Scientist: The target is a RelE-family toxin from a Bacteroidota toxin-antitoxin system.

Target sequence: MKVKWAHKAKIDYVDTLSYWKDRNGSTLYPQKIDTAVLKLEKEIAANPYFLAKYNNNLNLYRRSLMRGKYYLYYHIDEYNGVITIARFRSARQIPL

Starting nanobody, numbered sequentially along the chain: EVQLVESGGGLVQAGGSLRLSCVASGILSDDDVLAWYRQPPGNERDWVATIFREHIFYADSVKGRFTVSRDNAKNTLYLQMNSLEPEDTATYYCWDLDSAIWGQGTLVTVSS

The two are predicted to dock like this:
């Protein structure tokens, strides 16, 4: 299936990379996040239901990356063959 | 579906410069998260740089030597590579965060 990112999710992602780059003075950790996100995006595109948790209140699926440090939240549109990443959040943030 | 096509690779001497281009088949905007990656021979693909609006992030290994820019009117992402080193030898790829498909890339060979 095709994967797209909602505007808010793009901001979530870039803000996370920026936060760690500024805090660490290095992009080594941002690079780990990038690698993990690319891997997970590929897995979701191939099988969006595998290992996903469903949130009824949000109508969103969730998968974790980096041993539970971050989450991708997404919607599945089977009719159009499109998965939309709605949010990217740290596990330290308040749950959606 | 947006496809990305890389070009501008070639053979260059150490200390030299090269500019890579990435042309999109669709319309690019500042709301796109675009990136450059490289894959050295026999190694995994490494992140090089990401651009989103005014935010630009560089891998530590290329900071100060490489510059990313975008020209939305031409649907083109650029990578200006200066002070090239043999360790920069790789196939270079551009990437859109909304894309799950890698293109062919463009080979850069830096000789000592």

Colleague: All structures and outcomes here come from comparing computed predictions, not from measurements.

Scientist: Is F57W, in the nanobody's CDR2, an upgrade over the starting design?

Colleague: No, it's predicted to be a large downgrade. F57 lies against V14, L17, S18 and K21 on a target helix. With tryptophan there, no reliable binding pose emerges. The double ring may be too bulky for that patch.

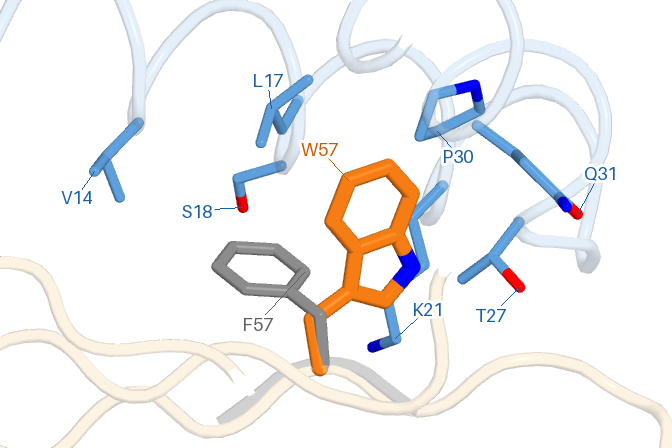
F57W is laid onto the earlier pose near target V14, L17, S18 and K21, with the old side chain gray, the new one orange and target residues blue. Only one of the repeated predictions is pictured each time, with dashes for its possible hydrogen bonds; the text goes by what most predictions agree on, which may be fewer bonds.

Scientist: Is the framework pair Y58Q and W95F's CDR3 change, taken together, a gain, a loss or neutral?

Colleague: A large predicted loss. The backbone of Y58 hydrogen-bonds to target T27, and W95 rests on target L38. This candidate has no dependable pose. A smaller ring might cover L38 less well, but I can't separate the two replacements.

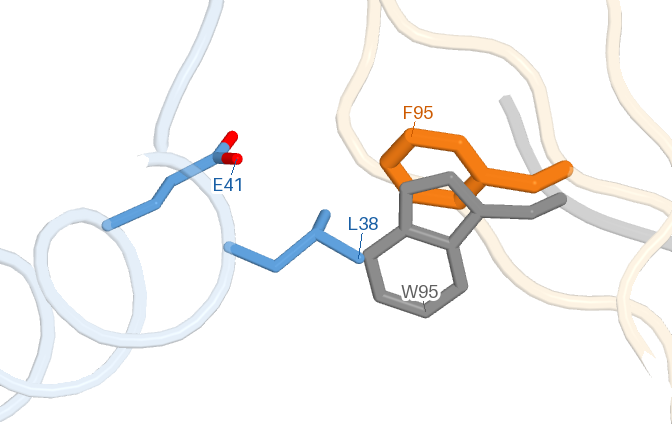
W95F is shown beside target L38 and E41.

Scientist: Which way does F52L, in CDR2, shift affinity?

Colleague: Sharply downward, by prediction. F52 touches target K10, I11 and V14, and with leucine the nanobody is no longer placed with confidence. Keeping the position hydrophobic is apparently not enough.

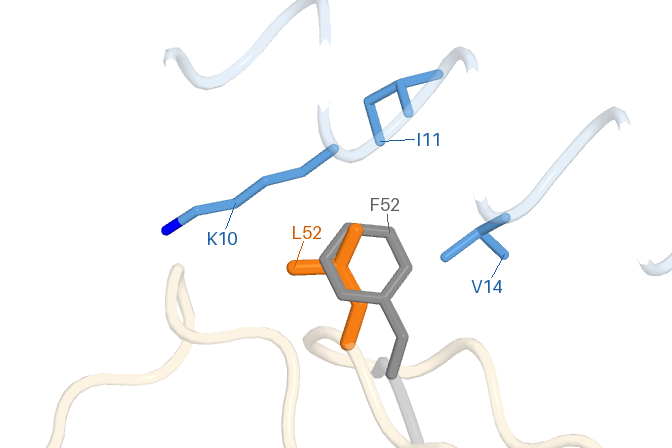
F52L is shown with target K10, I11 and V14.

Scientist: Does F52S, together with A100S in CDR3, compromise recognition?

Colleague: No, predicted recognition improves, and this candidate becomes the current lead. S52 only grazes target V14, giving up most of the ring's contacts. The binder also loses D31's salt bridge to target K10 and R53's hydrogen bond to target H7. But where A100 has no steady contact, S100 sits against target V3 and hydrogen-bonds to its backbone and to target E41. The new hydroxyl may outweigh those losses, though neither replacement is tested alone.

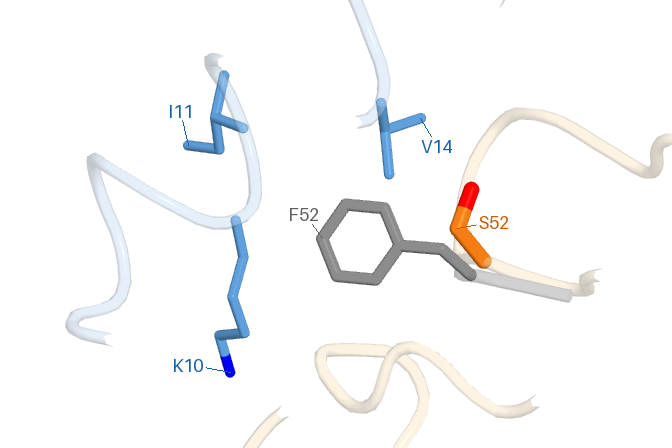
F52S is shown with target K10, I11 and V14.

Scientist: Should I prioritize D31S, in CDR1?

Colleague: No, binding is expected to fall. Serine keeps the backbone hydrogen bond to target K10 but loses aspartate's contact with target H7, perhaps because it is too short. Elsewhere, binder W47 comes away from target D34.

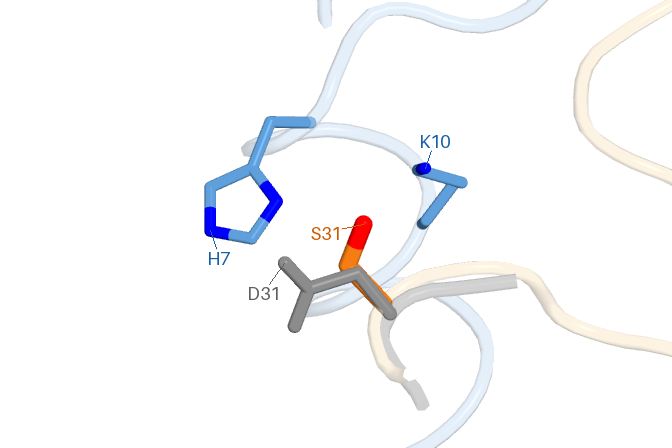
D31S is shown near target H7 and K10.

Scientist: Is F57S an upgrade over the current lead?

Colleague: No, it's a large predicted downgrade, with no trustworthy pose. A small polar side chain probably can't replace the nonpolar surface that phenylalanine lays across target V14, L17, S18 and K21.

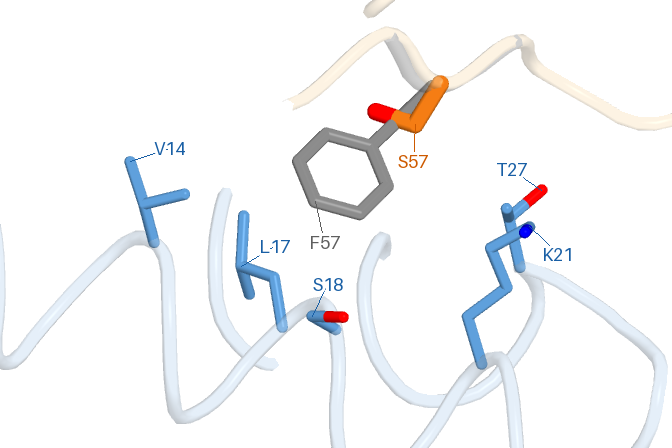
F57S is laid onto the earlier pose near target V14, L17, S18 and K21.

Scientist: How would you label L97I with D98T, both in CDR3: gain, loss or neutral?

Colleague: A predicted loss. I97 keeps leucine's contact with target W5 and adds target Y13. D98 has a backbone-to-backbone hydrogen bond with W5 and lies against target K10, forming a salt bridge, whereas T98 has only a hydrogen bond to K10. Losing the backbone link to the target's strand may matter, but either replacement could be responsible.

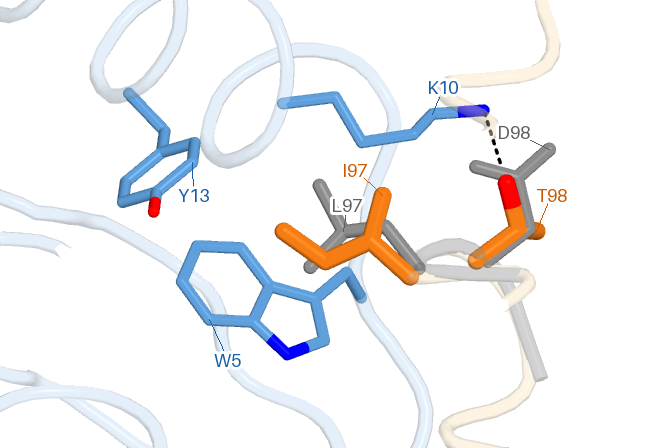
L97I and D98T are shown with target W5, K10 and Y13.

Scientist: Where does affinity go with F57R and Y58N?

Colleague: It likely drops steeply. In the current lead, F57 covers the target helix and Y58's backbone bonds to target T27, while this candidate yields no convincing pose. A charged arginine may suit the patch around target V14 and L17 poorly, although the change at 58 could also contribute.

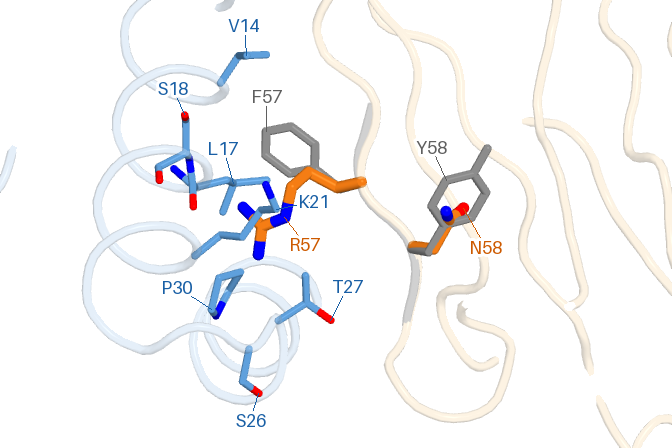
F57R and Y58N are laid onto the earlier pose near target V14, L17, S18, K21 and T27.

Scientist: Does D31E compromise recognition?

Colleague: No, predicted recognition is about the same, and the current lead keeps D31. Glutamate preserves the charge, the contact with target H7 and the backbone hydrogen bond to target K10. Its extra length seems tolerated but brings nothing new.

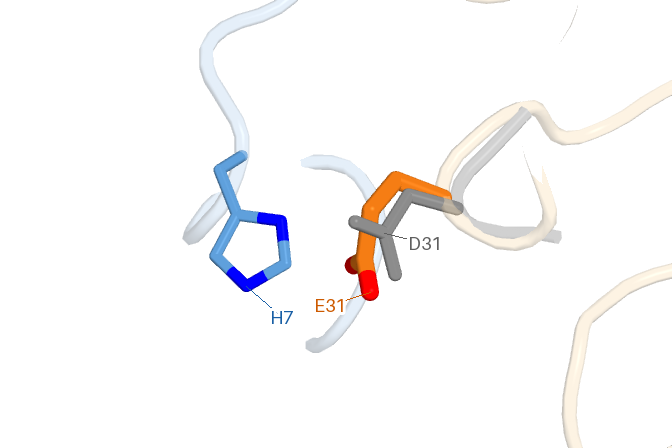
D31E is shown beside target H7.

Scientist: Should F57M be a priority when I choose what to make?

Colleague: There's no particular reason, since modelled binding is essentially unchanged. Methionine loses target V14 but still lies against L17, S18 and K21. F57 stays, though this suggests that a flexible nonpolar chain can stand in for the ring.

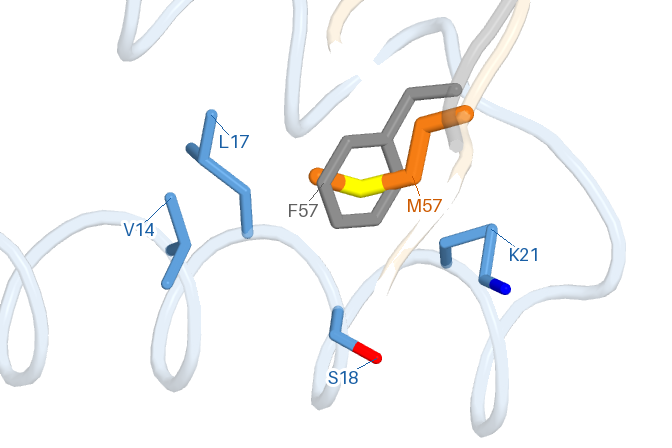
F57M is shown with target V14, L17, S18 and K21.

Scientist: Is D98E an upgrade?

Colleague: No, it's predicted to be a large downgrade. Glutamate retains the backbone bond with target W5 and the salt bridge with target K10, but it no longer nestles against K10, and binder W47 loses target D34. Those modest changes don't fully explain the drop. The longer side chain may fit awkwardly in this loop.

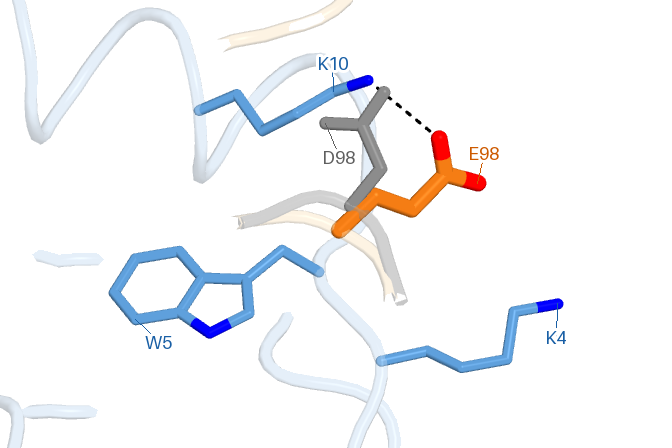
D98E is shown with target K4, W5 and K10.

Scientist: Gain, loss or neutral for D31E with D98I?

Colleague: A large predicted loss. Without a credible pose, I can't say what becomes of D31's contacts with target H7 and K10, or D98's with W5 and K10. Since D31E alone is neutral in the same lead, D98I is the likelier cause. Isoleucine branches close to the backbone and may hinder the pairing with W5.

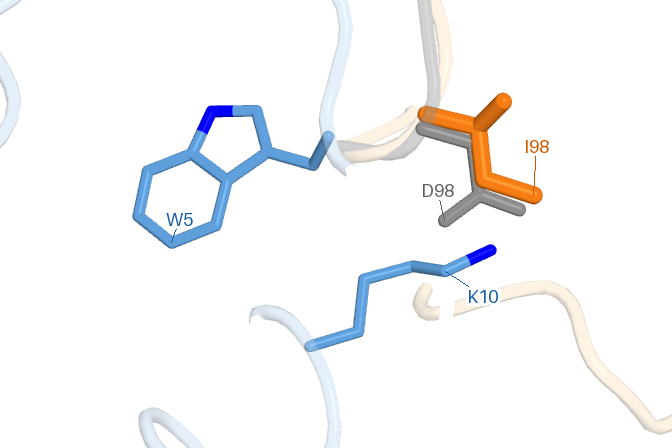
D98I is shown with target W5 and K10.

Scientist: In which direction does F57L move affinity?

Colleague: Upward, by prediction, and it joins the current lead. Leucine lets go of target V14 but holds L17, S18 and K21, while binder H55 gains a hydrogen bond to target D15. A compact hydrophobic side chain may let CDR2 settle better against the helix. Methionine touches the same three residues without a benefit, so shape probably matters too.

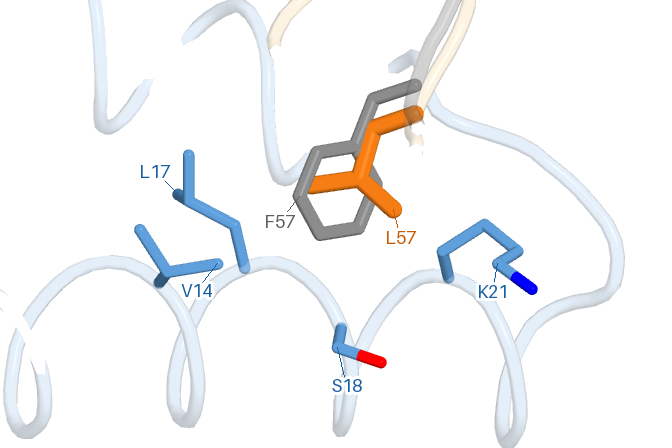
F57L is shown with target V14, L17, S18 and K21.

Scientist: Does D98G compromise recognition?

Colleague: No, recognition is predicted to improve, so G98 is carried forward. Glycine gives up both the packing and the salt bridge with target K10, keeping only the backbone bond with target W5. The contacts alone don't explain a gain. My inference is that glycine's conformational freedom lets the loop meet the target's strand with less strain.

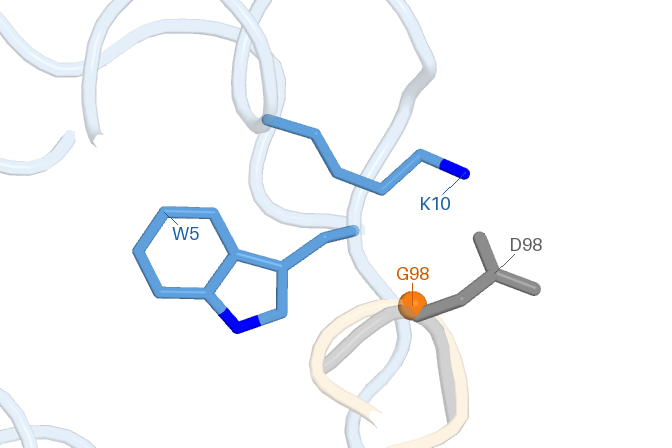
D98G is shown with target W5 and K10.

Scientist: Should I prioritize G98E?

Colleague: No, predicted binding falls a long way. Glutamate keeps the backbone bond with target W5 and restores the salt bridge to target K10, but binder S100 loses its hydrogen bond to the backbone of target V3. Glutamate fares badly here in both backgrounds, which suggests that the loop's fit counts for more than pairing charges.

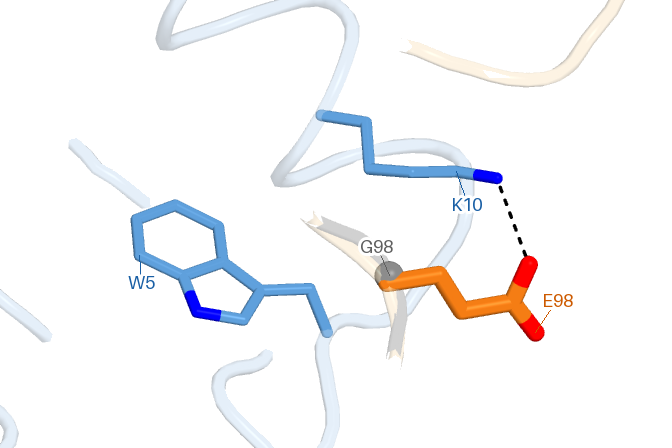
G98E is shown with target W5 and K10.

Scientist: Is D31E with L57M an upgrade over the current lead?

Colleague: No, it's predicted to be a sideways move, so D31 and L57 stay. E31 keeps the contact with target H7 and the backbone bond to K10, and M57 covers target L17, S18 and K21 as leucine does. Leucine's earlier edge over methionine isn't evident in this combination.

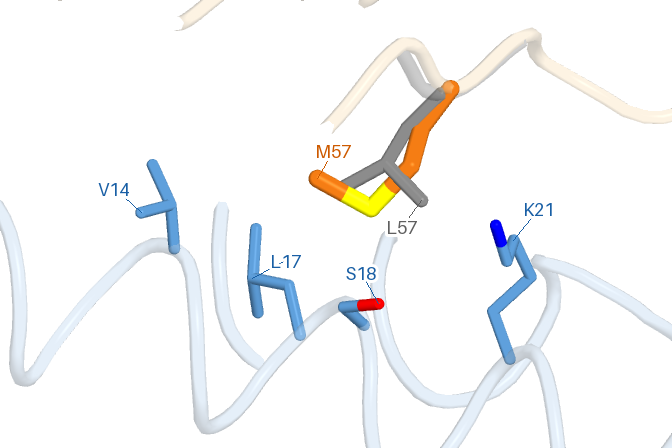
L57M is shown with target V14, L17, S18 and K21.

Scientist: Would you call S99D, in CDR3, a gain, a loss or neutral?

Colleague: Neutral in the predictions, and S99 stays. Serine just brushes target K2 and V3, and aspartate adds only a faint touch on K4. A negative charge near two lysines might look attractive, but no salt bridge appears.

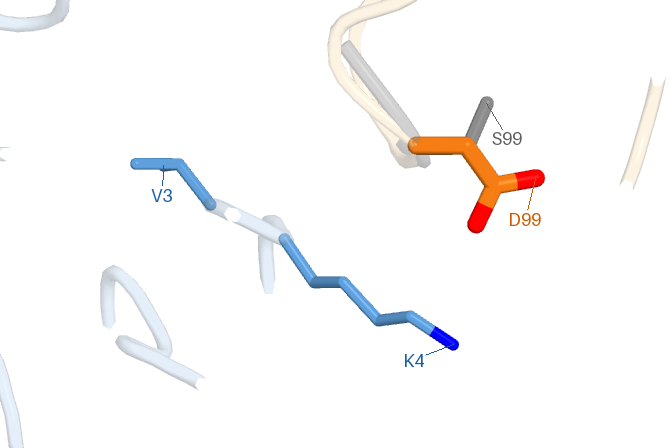
S99D is shown near target V3 and K4.

Scientist: Which way does affinity shift with D32T, in CDR1, plus L97I?

Colleague: It likely falls sharply. T32 loses aspartate's marginal contact with target K10, and I97 only skims target W5 and K10, where leucine sits against both. Binder D31 also loses its backbone bond to K10, and S100 its hydrogen bonds to target V3 and E41, suggesting that both loops shift. Both candidates containing L97I do worse, but neither isolates it.

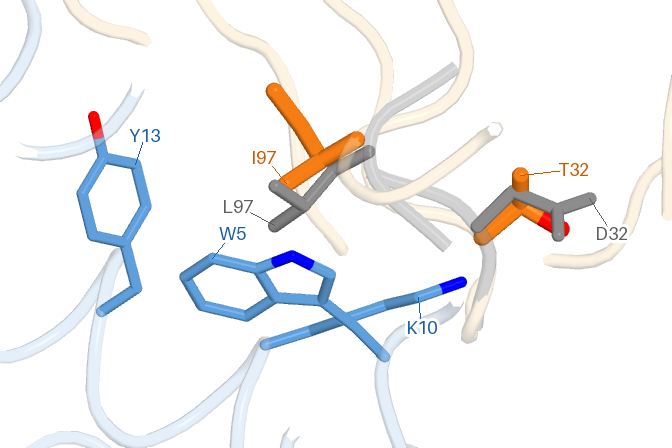
L97I and D32T are shown with target W5, K10 and Y13.

Scientist: Which design is best overall?

Colleague: The one carrying F52S, F57L, D98G and A100S. It is predicted to bind far better than the starting nanobody, and its interface is modelled with confidence.

Final sequence: EVQLVESGGGLVQAGGSLRLSCVASGILSDDDVLAWYRQPPGNERDWVATISREHILYADSVKGRFTVSRDNAKNTLYLQMNSLEPEDTATYYCWDLGSSIWGQGTLVTVSS

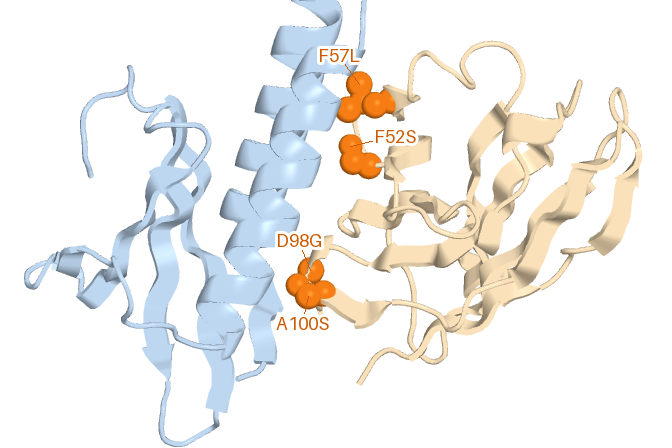
The final complex is shown with the target pale blue, the binder pale orange and the side chains that differ from the start as orange spheres.

Scientist: What does this target want from a binder?

Colleague: The predictions favor a CDR3 that fits along the backbone of the target's first strand. Binder G98 pairs with target W5, L97 rests on W5 and K10, and S100 hydrogen-bonds to V3 and E41. That points to glycine at 98, leucine at 97 and a small hydroxyl at 100, though S100's benefit is seen only together with S52, which touches target V14.

Against the target helix bearing L17, S18 and K21, they favor a medium-sized hydrophobic residue at binder position 57, with leucine preferred and methionine tolerated. Binder H55 adds hydrogen bonds to target D15 and S18, V33 lies on target K10 and V14, and either aspartate or glutamate at binder position 31 maintains contact with target H7.

The remaining contacts persist from the start. The binder's aromatic Y37, W47, W95 and W102 between them cover target T27, Q31, D34 and L38. Binder D60 hydrogen-bonds to target S26 and T27, and Y58's backbone also bonds to T27. Most of these positions are never varied, so keeping them is a cautious default.

The predictions disfavor tryptophan or serine at 57, leucine at 52, serine at 31 and glutamate at 98. Arginine at 57, isoleucine at 97, and threonine or isoleucine at 98 are suspect, though seen only in combinations. Above all, they favor preserving the fit of CDR3 over pursuing a salt bridge to target K10.